The target is a nucleic acid-binding protein from Streptomyces.

Target sequence: MATTYEFPSDLLAGQEELHQVRAELSALLKRLPWSVEPMDGFSDDTGWRKVERPASPGWTEDEQAEVEKLRRREHELTVFVSTHRFWAEVAAADRVEARSRLKHVHETAAEGE

Starting binder sequence: QRPVTKKEKRRLKKAFKKEVREFKQDVKNLKKEFKEIFPMPGEKPQKEFLQRLRYRIIAFLFVVEDFFVLQFLQ

Backbone model:
Amino acid sequence: MATTYEFPSDLLAGQEELHQVRAELSALLKRLPWSVEPMDGFSDDTGWRKVERPASPGWTEDEQAEVEKLRRREHELTVFVSTHRFWAEVAAADRVEARSRLKHVHETAAEGE
Amino acid sequence: QRPVTKKEKRRLKKAFKKEVREFKQDVKNLKKEFKEIFPMPGEKPQKEFLQRLRYRIIAFLFVVEDFFVLQFLQ
């Protein structure tokens, strides 16, 4: 029999937002310039390996603030989920499995659904 | 708290091994992502990687705590 856990709604919402924040932070970092600080571009086309980088304008203060905001939110949600009172209500032998179930609760492609 | 059965102990160990594998995979995925974002190594890409890794470690340590607390309650 598959064990089912009745997660509180705030815990479910927190886990969902954590997934969102992680995805948003990853997407943002991929869109931003390759360096936080302004840097000249360069090209080393004289060797066996071509090394080439466009100039980077760096990150604006607003971009840096947005990354910091997402990073702070990821931390807050990680702590909220990890230290939730629900875990004390789960039998000790089941807690590791329950944490894993919450982490995967929104996966539609997971095997065994 | 009552004693843990052999069946429960095996289930706990299996779940923990799964979490360890997933954590290792998460670290590998994060490393790959950072190589794609920051193709050249340097101090600032390393700091950003470590900051992102820190929160995954924090979450994993609670899993480790749950596993080892049960070992002491035996």
């Amino acid at each position: 029999m598959a064990t089912t856990y009745e997660f509180p709604s705030d815990l479910l919402a927190g886990q969902e937002e954590l997934h969102q924040v992680r995805a948003e932070l990853s997407a943002l970092l991929k869109r931003l310039p390759w360096s936080v600080e302004p840097m000249d571009g360069f090209s080393d086309d004289t060797g066996w390996r071509k090394v080439e980088r466009p100039a980077s304008p760096g990150w604006t203060e607003d971009e840096q603030a947005e990354v910091e905001k997402l990073r702070r939110r990821e931390h807050e949600l990680t702590v909220f989920v990890s230290t939730h009172r629900f875990w004390a209500e789960v039998a000790a032998a089941d807690r590791v499995e329950a944490r894993s179930r919450l982490k995967h609760v929104h996966e539609t492609a997971a095997e065994g659904e | 708290q009552r004693p843990v059965t052999k069946k429960e102990k095996r289930r706990l160990k299996k779940a923990f091994k799964k979490e360890v594998r997933e954590f290792k995979q998460d670290v590998k995925n994060l490393k790959k992502e950072f190589k794609e974002i920051f193709p050249m190594p340097g101090e600032k890409p390393q700091k950003e990687f470590l900051q992102r890794l820190r929160y995954r470690i924090i979450a994993f340590l609670f899993v480790v705590e749950d596993f080892f607390v049960l070992q002491f309650l035996q």

All structures and outcomes here come from comparing computed predictions, and none is measured.

## Candidate 1: Y55H

The Y55H swap is predicted to be neutral for binding, so the starting design remains the parent. In the binder's second helix, Tyr55 lies against target Arg71, Glu74 and His75. Histidine gives up Arg71 but adds a hydrogen bond to Glu74, apparently an even trade.

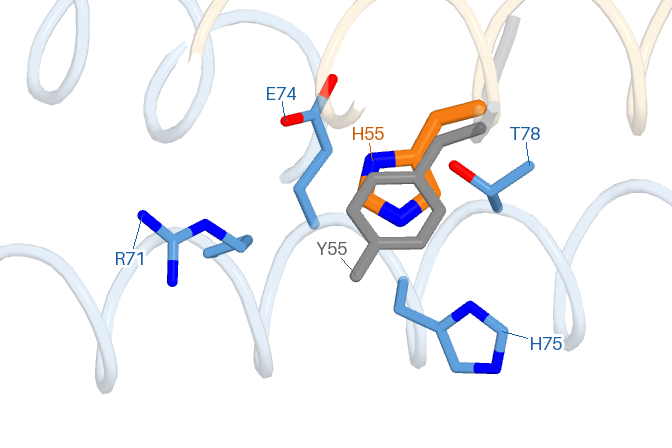
Y55H, with the old side chain in gray, the new one in orange, and target Arg71, Glu74, His75 and Thr78 in blue. In every panel, a dashed line is a polar contact in that particular model; a bond that most other predictions lack is treated as absent in the text.

## Candidate 2: K44M+F67L

The predicted verdict on K44M+F67L is reduced binding. Both positions lie in the second helix. Uncharged methionine cannot keep Lys44's salt bridge to target Glu37, and leucine loses Phe67's faint contact with target Val96. The salt bridge seems the greater loss, though neither swap is tested alone.

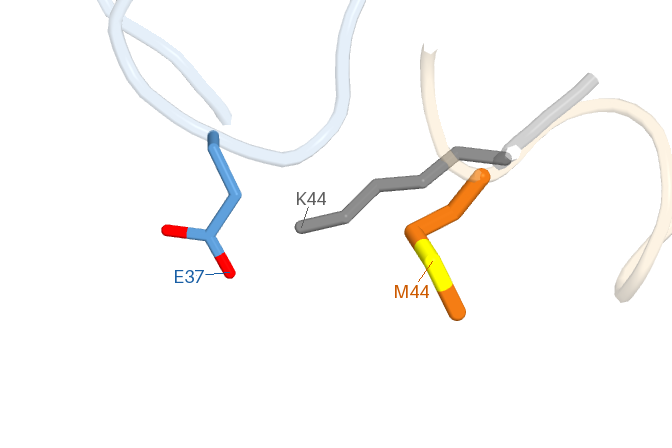
K44M beside target Glu37.

## Candidate 3: K18A+E19M

Adding K18A+E19M to the binder's first helix is expected to weaken binding. Lys18 and Glu19 both hydrogen-bond to target Ser100, and Glu19 also pairs with target Lys103. Alanine makes no lasting contact, and methionine merely rests against Ser100. Binder Asp26 picks up a salt bridge to Lys103, which apparently does not compensate.

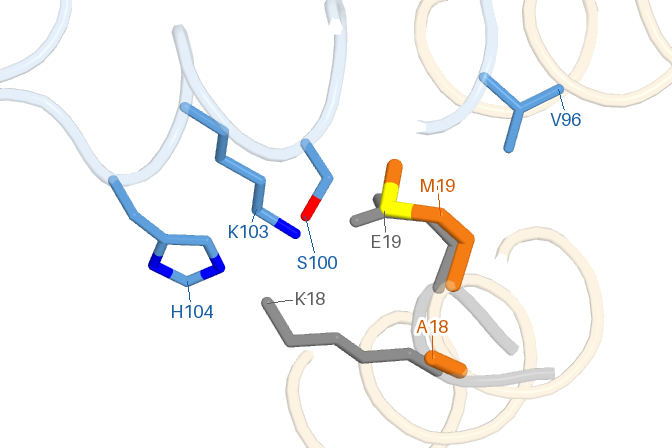
K18A+E19M near target Val96, Ser100, Lys103 and His104.

## Candidate 4: R56K

With R56K, modelled engagement of the target stays about the same. Arg56, in the second helix, forms a salt bridge with target Glu74 while sitting near the like charge of target Arg22. Lysine keeps that positive neighbour and loses the bridge, suggesting that this pairing adds little.

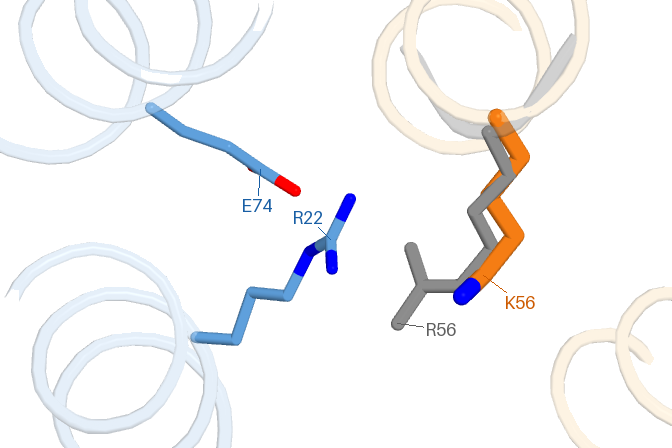
R56K with target Arg22 and Glu74.

## Candidate 5: F38Y+D66E

The F38Y+D66E candidate is computed to be neutral for binding. In the binder's connecting loop, either aromatic ring at position 38 leans on target Trp34. In the second helix, the longer Glu66 keeps aspartate's salt bridge to target Arg99 and adds another to Arg95. The extra pairing brings no evident benefit.

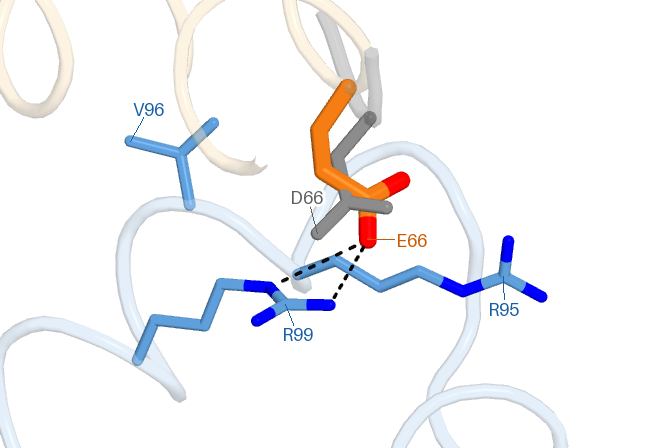
D66E facing target Arg95, Val96 and Arg99.

## Candidate 6: R11L+E22Q

For R11L+E22Q, the predicted verdict is greatly reduced binding. In the first helix, Arg11 forms salt bridges with target Asp94 and Glu97, while Glu22 pairs with target Lys103 and hydrogen-bonds to His104. Leucine holds no contact, and glutamine only grazes Lys103 and His104. Matching charges here probably matters a good deal, though the cost cannot be divided between the swaps.

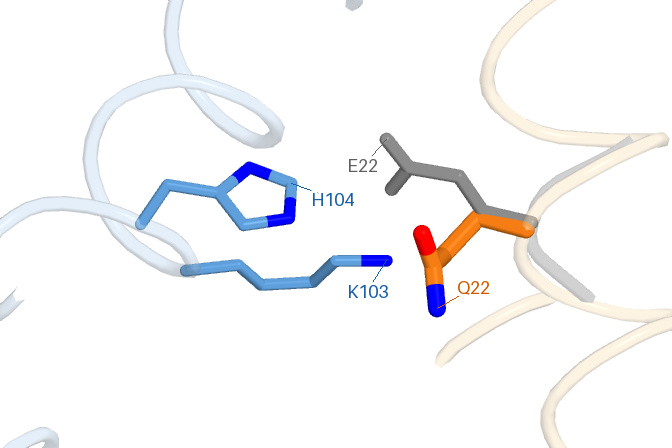
E22Q beside target Lys103 and His104.

## Candidate 7: R52S

Putting R52S into the binder is expected to make little difference to binding. From the second helix, Arg52 touches target Leu25, hydrogen-bonds to Ser26 and pairs with Glu74. Serine replaces these with a hydrogen bond to target Arg71, while binder Phe34 settles against target Leu29. The new contacts may offset the losses.

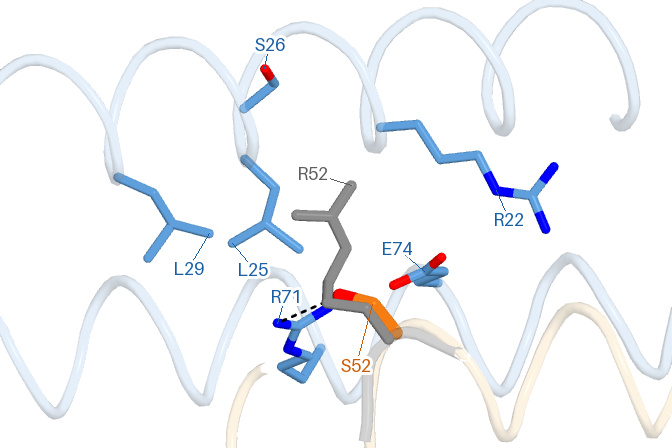
R52S among target Arg22, Leu25, Ser26, Leu29, Arg71 and Glu74.

## Candidate 8: F62L

Predicted engagement of the target wanes with F62L. Phe62, in the second helix, spans target Ser82 and Thr83, whereas leucine reaches only Ser82. Both side chains are hydrophobic, so the ring's breadth is probably what suits this patch.

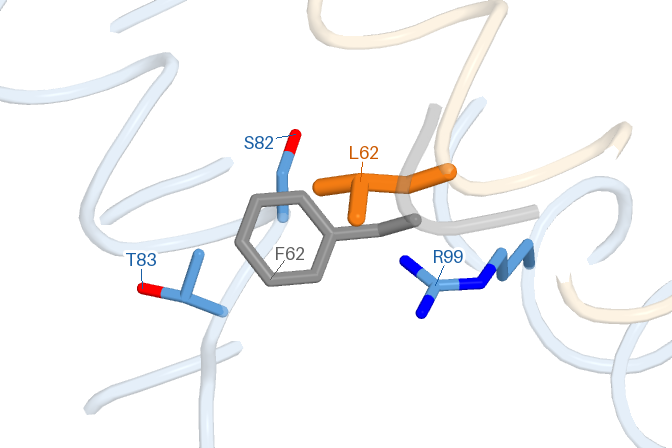
F62L near target Ser82, Thr83 and Arg99.

## Candidate 9: Y55D

The Y55D swap is predicted to stabilize binding, and this candidate becomes the parent. Where tyrosine simply lay against target Arg71, Glu74 and His75, aspartate forms a salt bridge with Arg71, hydrogen-bonds to the side chain and backbone of His75, and meets Thr78. This closer fit seems to outweigh the nearby negative charge of Glu74 and the loss of binder Arg56's bridge to it.

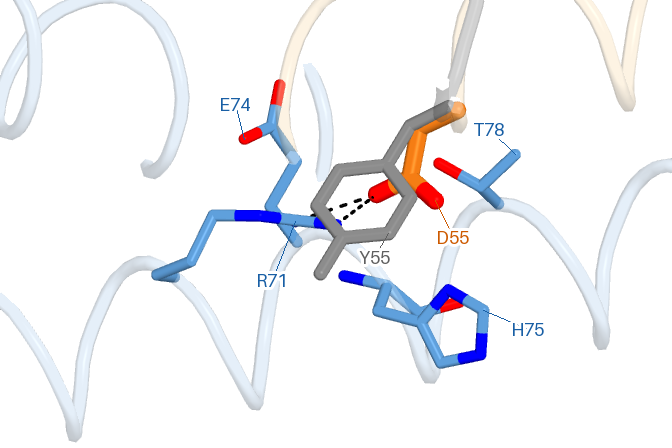
Y55D with target Arg71, Glu74, His75 and Thr78.

## Candidate 10: F49K+V63W

The computed verdict on F49K+V63W is sharply reduced binding. In the parent's second helix, Phe49 has no consistent target contact and Val63 touches target Val96. The candidate cannot be placed reliably on the target, so contacts offer no explanation. Tryptophan may be too bulky, or lysine may disturb the binder's own fold.

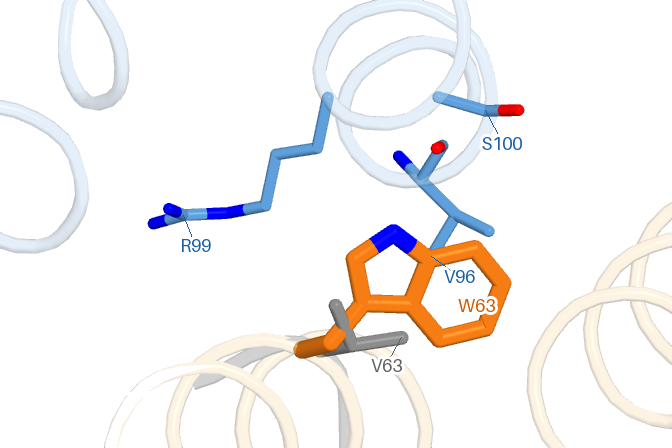
V63W with target Val96, Arg99 and Ser100.

## Candidate 11: Q51G+D55V

Adding Q51G+D55V is expected to leave binding much as it is. In the second helix, glycine gives up most of Gln51's contact with target Arg71. Valine loses Asp55's polar bonds but nestles against target Glu74, His75 and Thr78. A compact side chain that meets Thr78 may therefore matter more than charge, although the accompanying swap and shifts elsewhere cloud the comparison.

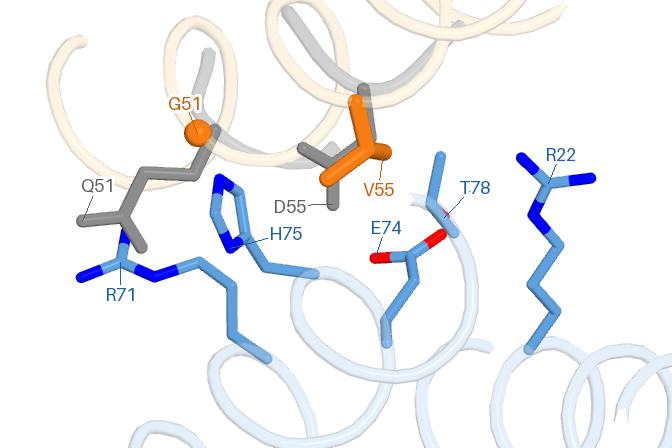
Q51G+D55V near target Arg71, Glu74, His75 and Thr78.

## Candidate 12: E48A

Modelled engagement persists essentially unchanged with E48A. Early in the second helix, the parent's Glu48 rests against target Trp59, while alanine only brushes target Arg71. Glutamate appears to contribute little here.

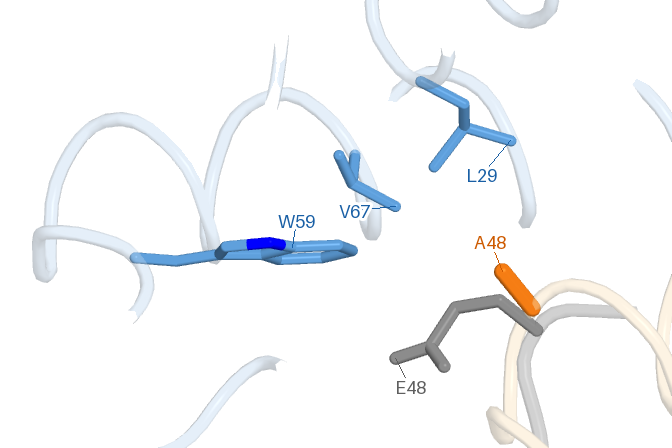
E48A beside target Leu29, Trp59 and Val67.

## Candidate 13: L12V+L70A

The L12V+L70A pair is computed to stabilize binding, and both swaps join the parent. In the first helix, position 12 shifts from target Val96 to Ala93. In the second, Leu70 covers target Ala92 and Ala93, whereas alanine hardly reaches Ala92, which binder Gln74 now contacts. Smaller side chains may let this end seat better against the target, but neither swap can be credited alone.

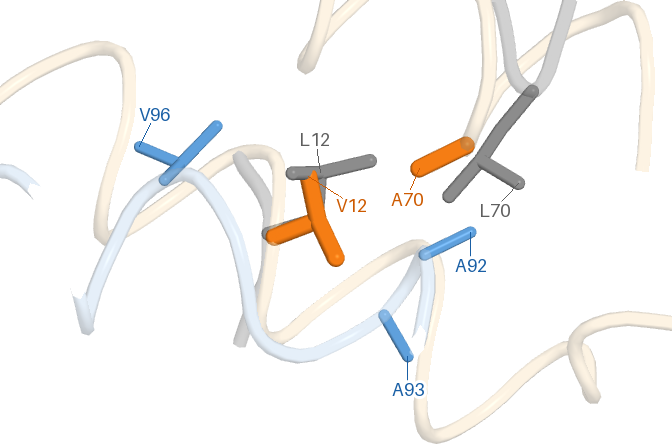
L12V+L70A with target Ala92, Ala93 and Val96.

## Candidate 14: P45A+E48L

The predicted verdict on P45A+E48L is improved binding, and both swaps carry forward. In the current parent, Glu48 only skims target Leu29, Val67 and Arg71, while leucine sits firmly against them, plausibly suiting a largely nonpolar patch. Near the start of the second helix, Ala45 lightly touches target Val36, where proline had no regular partner. The binder's loop also shifts, bringing Pro39 onto target Trp34 and Phe42. Either swap, or both, could account for the gain.

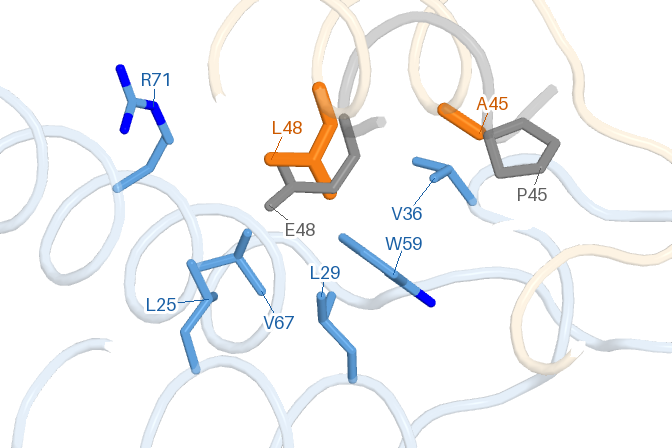
P45A+E48L among target Leu29, Val36, Trp59, Val67 and Arg71.

## Candidate 15: Q51Y+D66Q

Introducing Q51Y+D66Q is expected to have little effect on binding. Tyrosine stays against target Arg71 without Gln51's backbone hydrogen bond, and binder Asp55 loses its salt bridge to that arginine. Gln66 remains against target Arg95 and Arg99 without aspartate's charge pairing. These bridges appear dispensable in this setting.

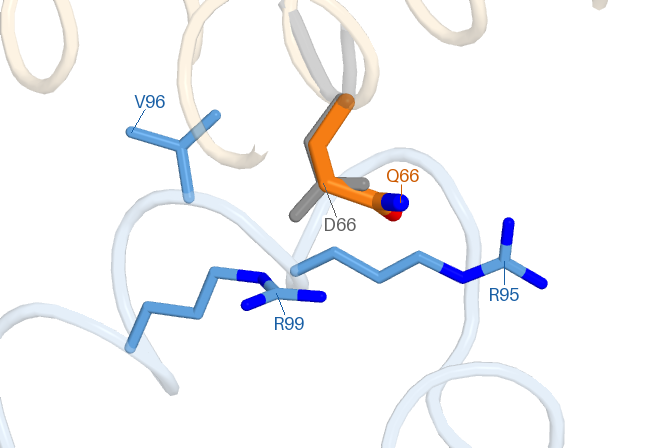
D66Q near target Arg95, Val96 and Arg99.

## Candidate 16: E19D+D66N

Predicted engagement holds roughly steady with E19D+D66N, and the parent is retained. The shorter Asp19 loses glutamate's contact with target Ser100 but keeps the salt bridge to Lys103, suggesting that Ser100 is the less important partner. Asn66 trades aspartate's salt bridge to target Arg99 for a hydrogen bond.

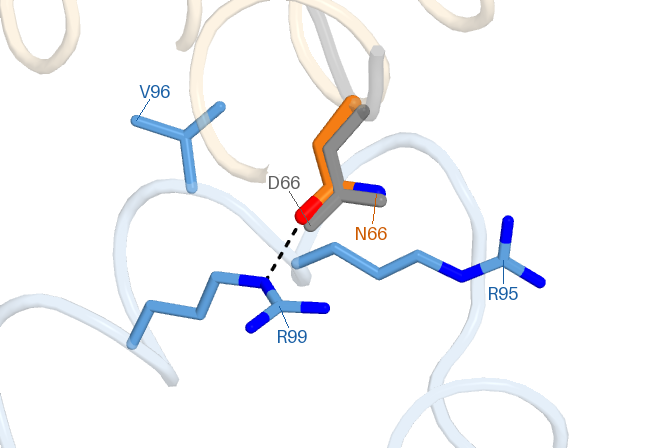
D66N beside target Arg95, Val96 and Arg99.

## What the predictions favor

The best design overall is candidate 14, which carries L12V+P45A+E48L+Y55D+L70A. It is predicted to bind far better than the start, and its interface is modelled with confidence.

Final binder sequence: QRPVTKKEKRRVKKAFKKEVREFKQDVKNLKKEFKEIFPMPGEKAQKLFLQRLRDRIIAFLFVVEDFFVAQFLQ

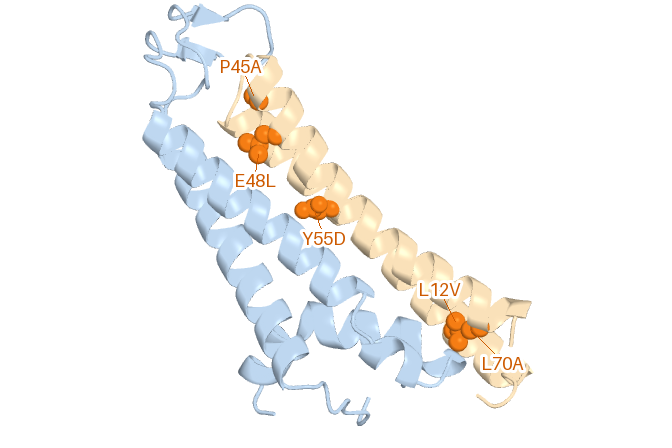
The whole final complex, with the target in pale blue, the binder in pale orange and side chains that differ from the start as orange spheres.

On the binder's first helix, the predictions favor complementary charges: arginine at 11 for target Asp94 and Glu97, and acids at 19 and 22 for target Lys103. They also favor lysine at 44, near target Glu37. All of this evidence comes from paired swaps.

Elsewhere, they mainly favor fit. Binder position 55 does best with a compact side chain against target His75 and Thr78, with aspartate the best supported. Position 62 prefers phenylalanine across target Ser82 and Thr83. Leucine at 48, together with alanine at 45, suits the patch around target Leu29 and Val67, while smaller residues at 12 and 70 jointly suit the surface at target Ala92 and Ala93. Binder positions 38, 51, 52, 56 and 66 tolerate the replacements tried, so a modelled salt bridge is not always worth preserving.

The changes to avoid, by these predictions, are stripping the first helix of its target-facing charges, shrinking Phe62 to leucine, the K44M+F67L pair, and combining lysine at 49 with bulky tryptophan at 63.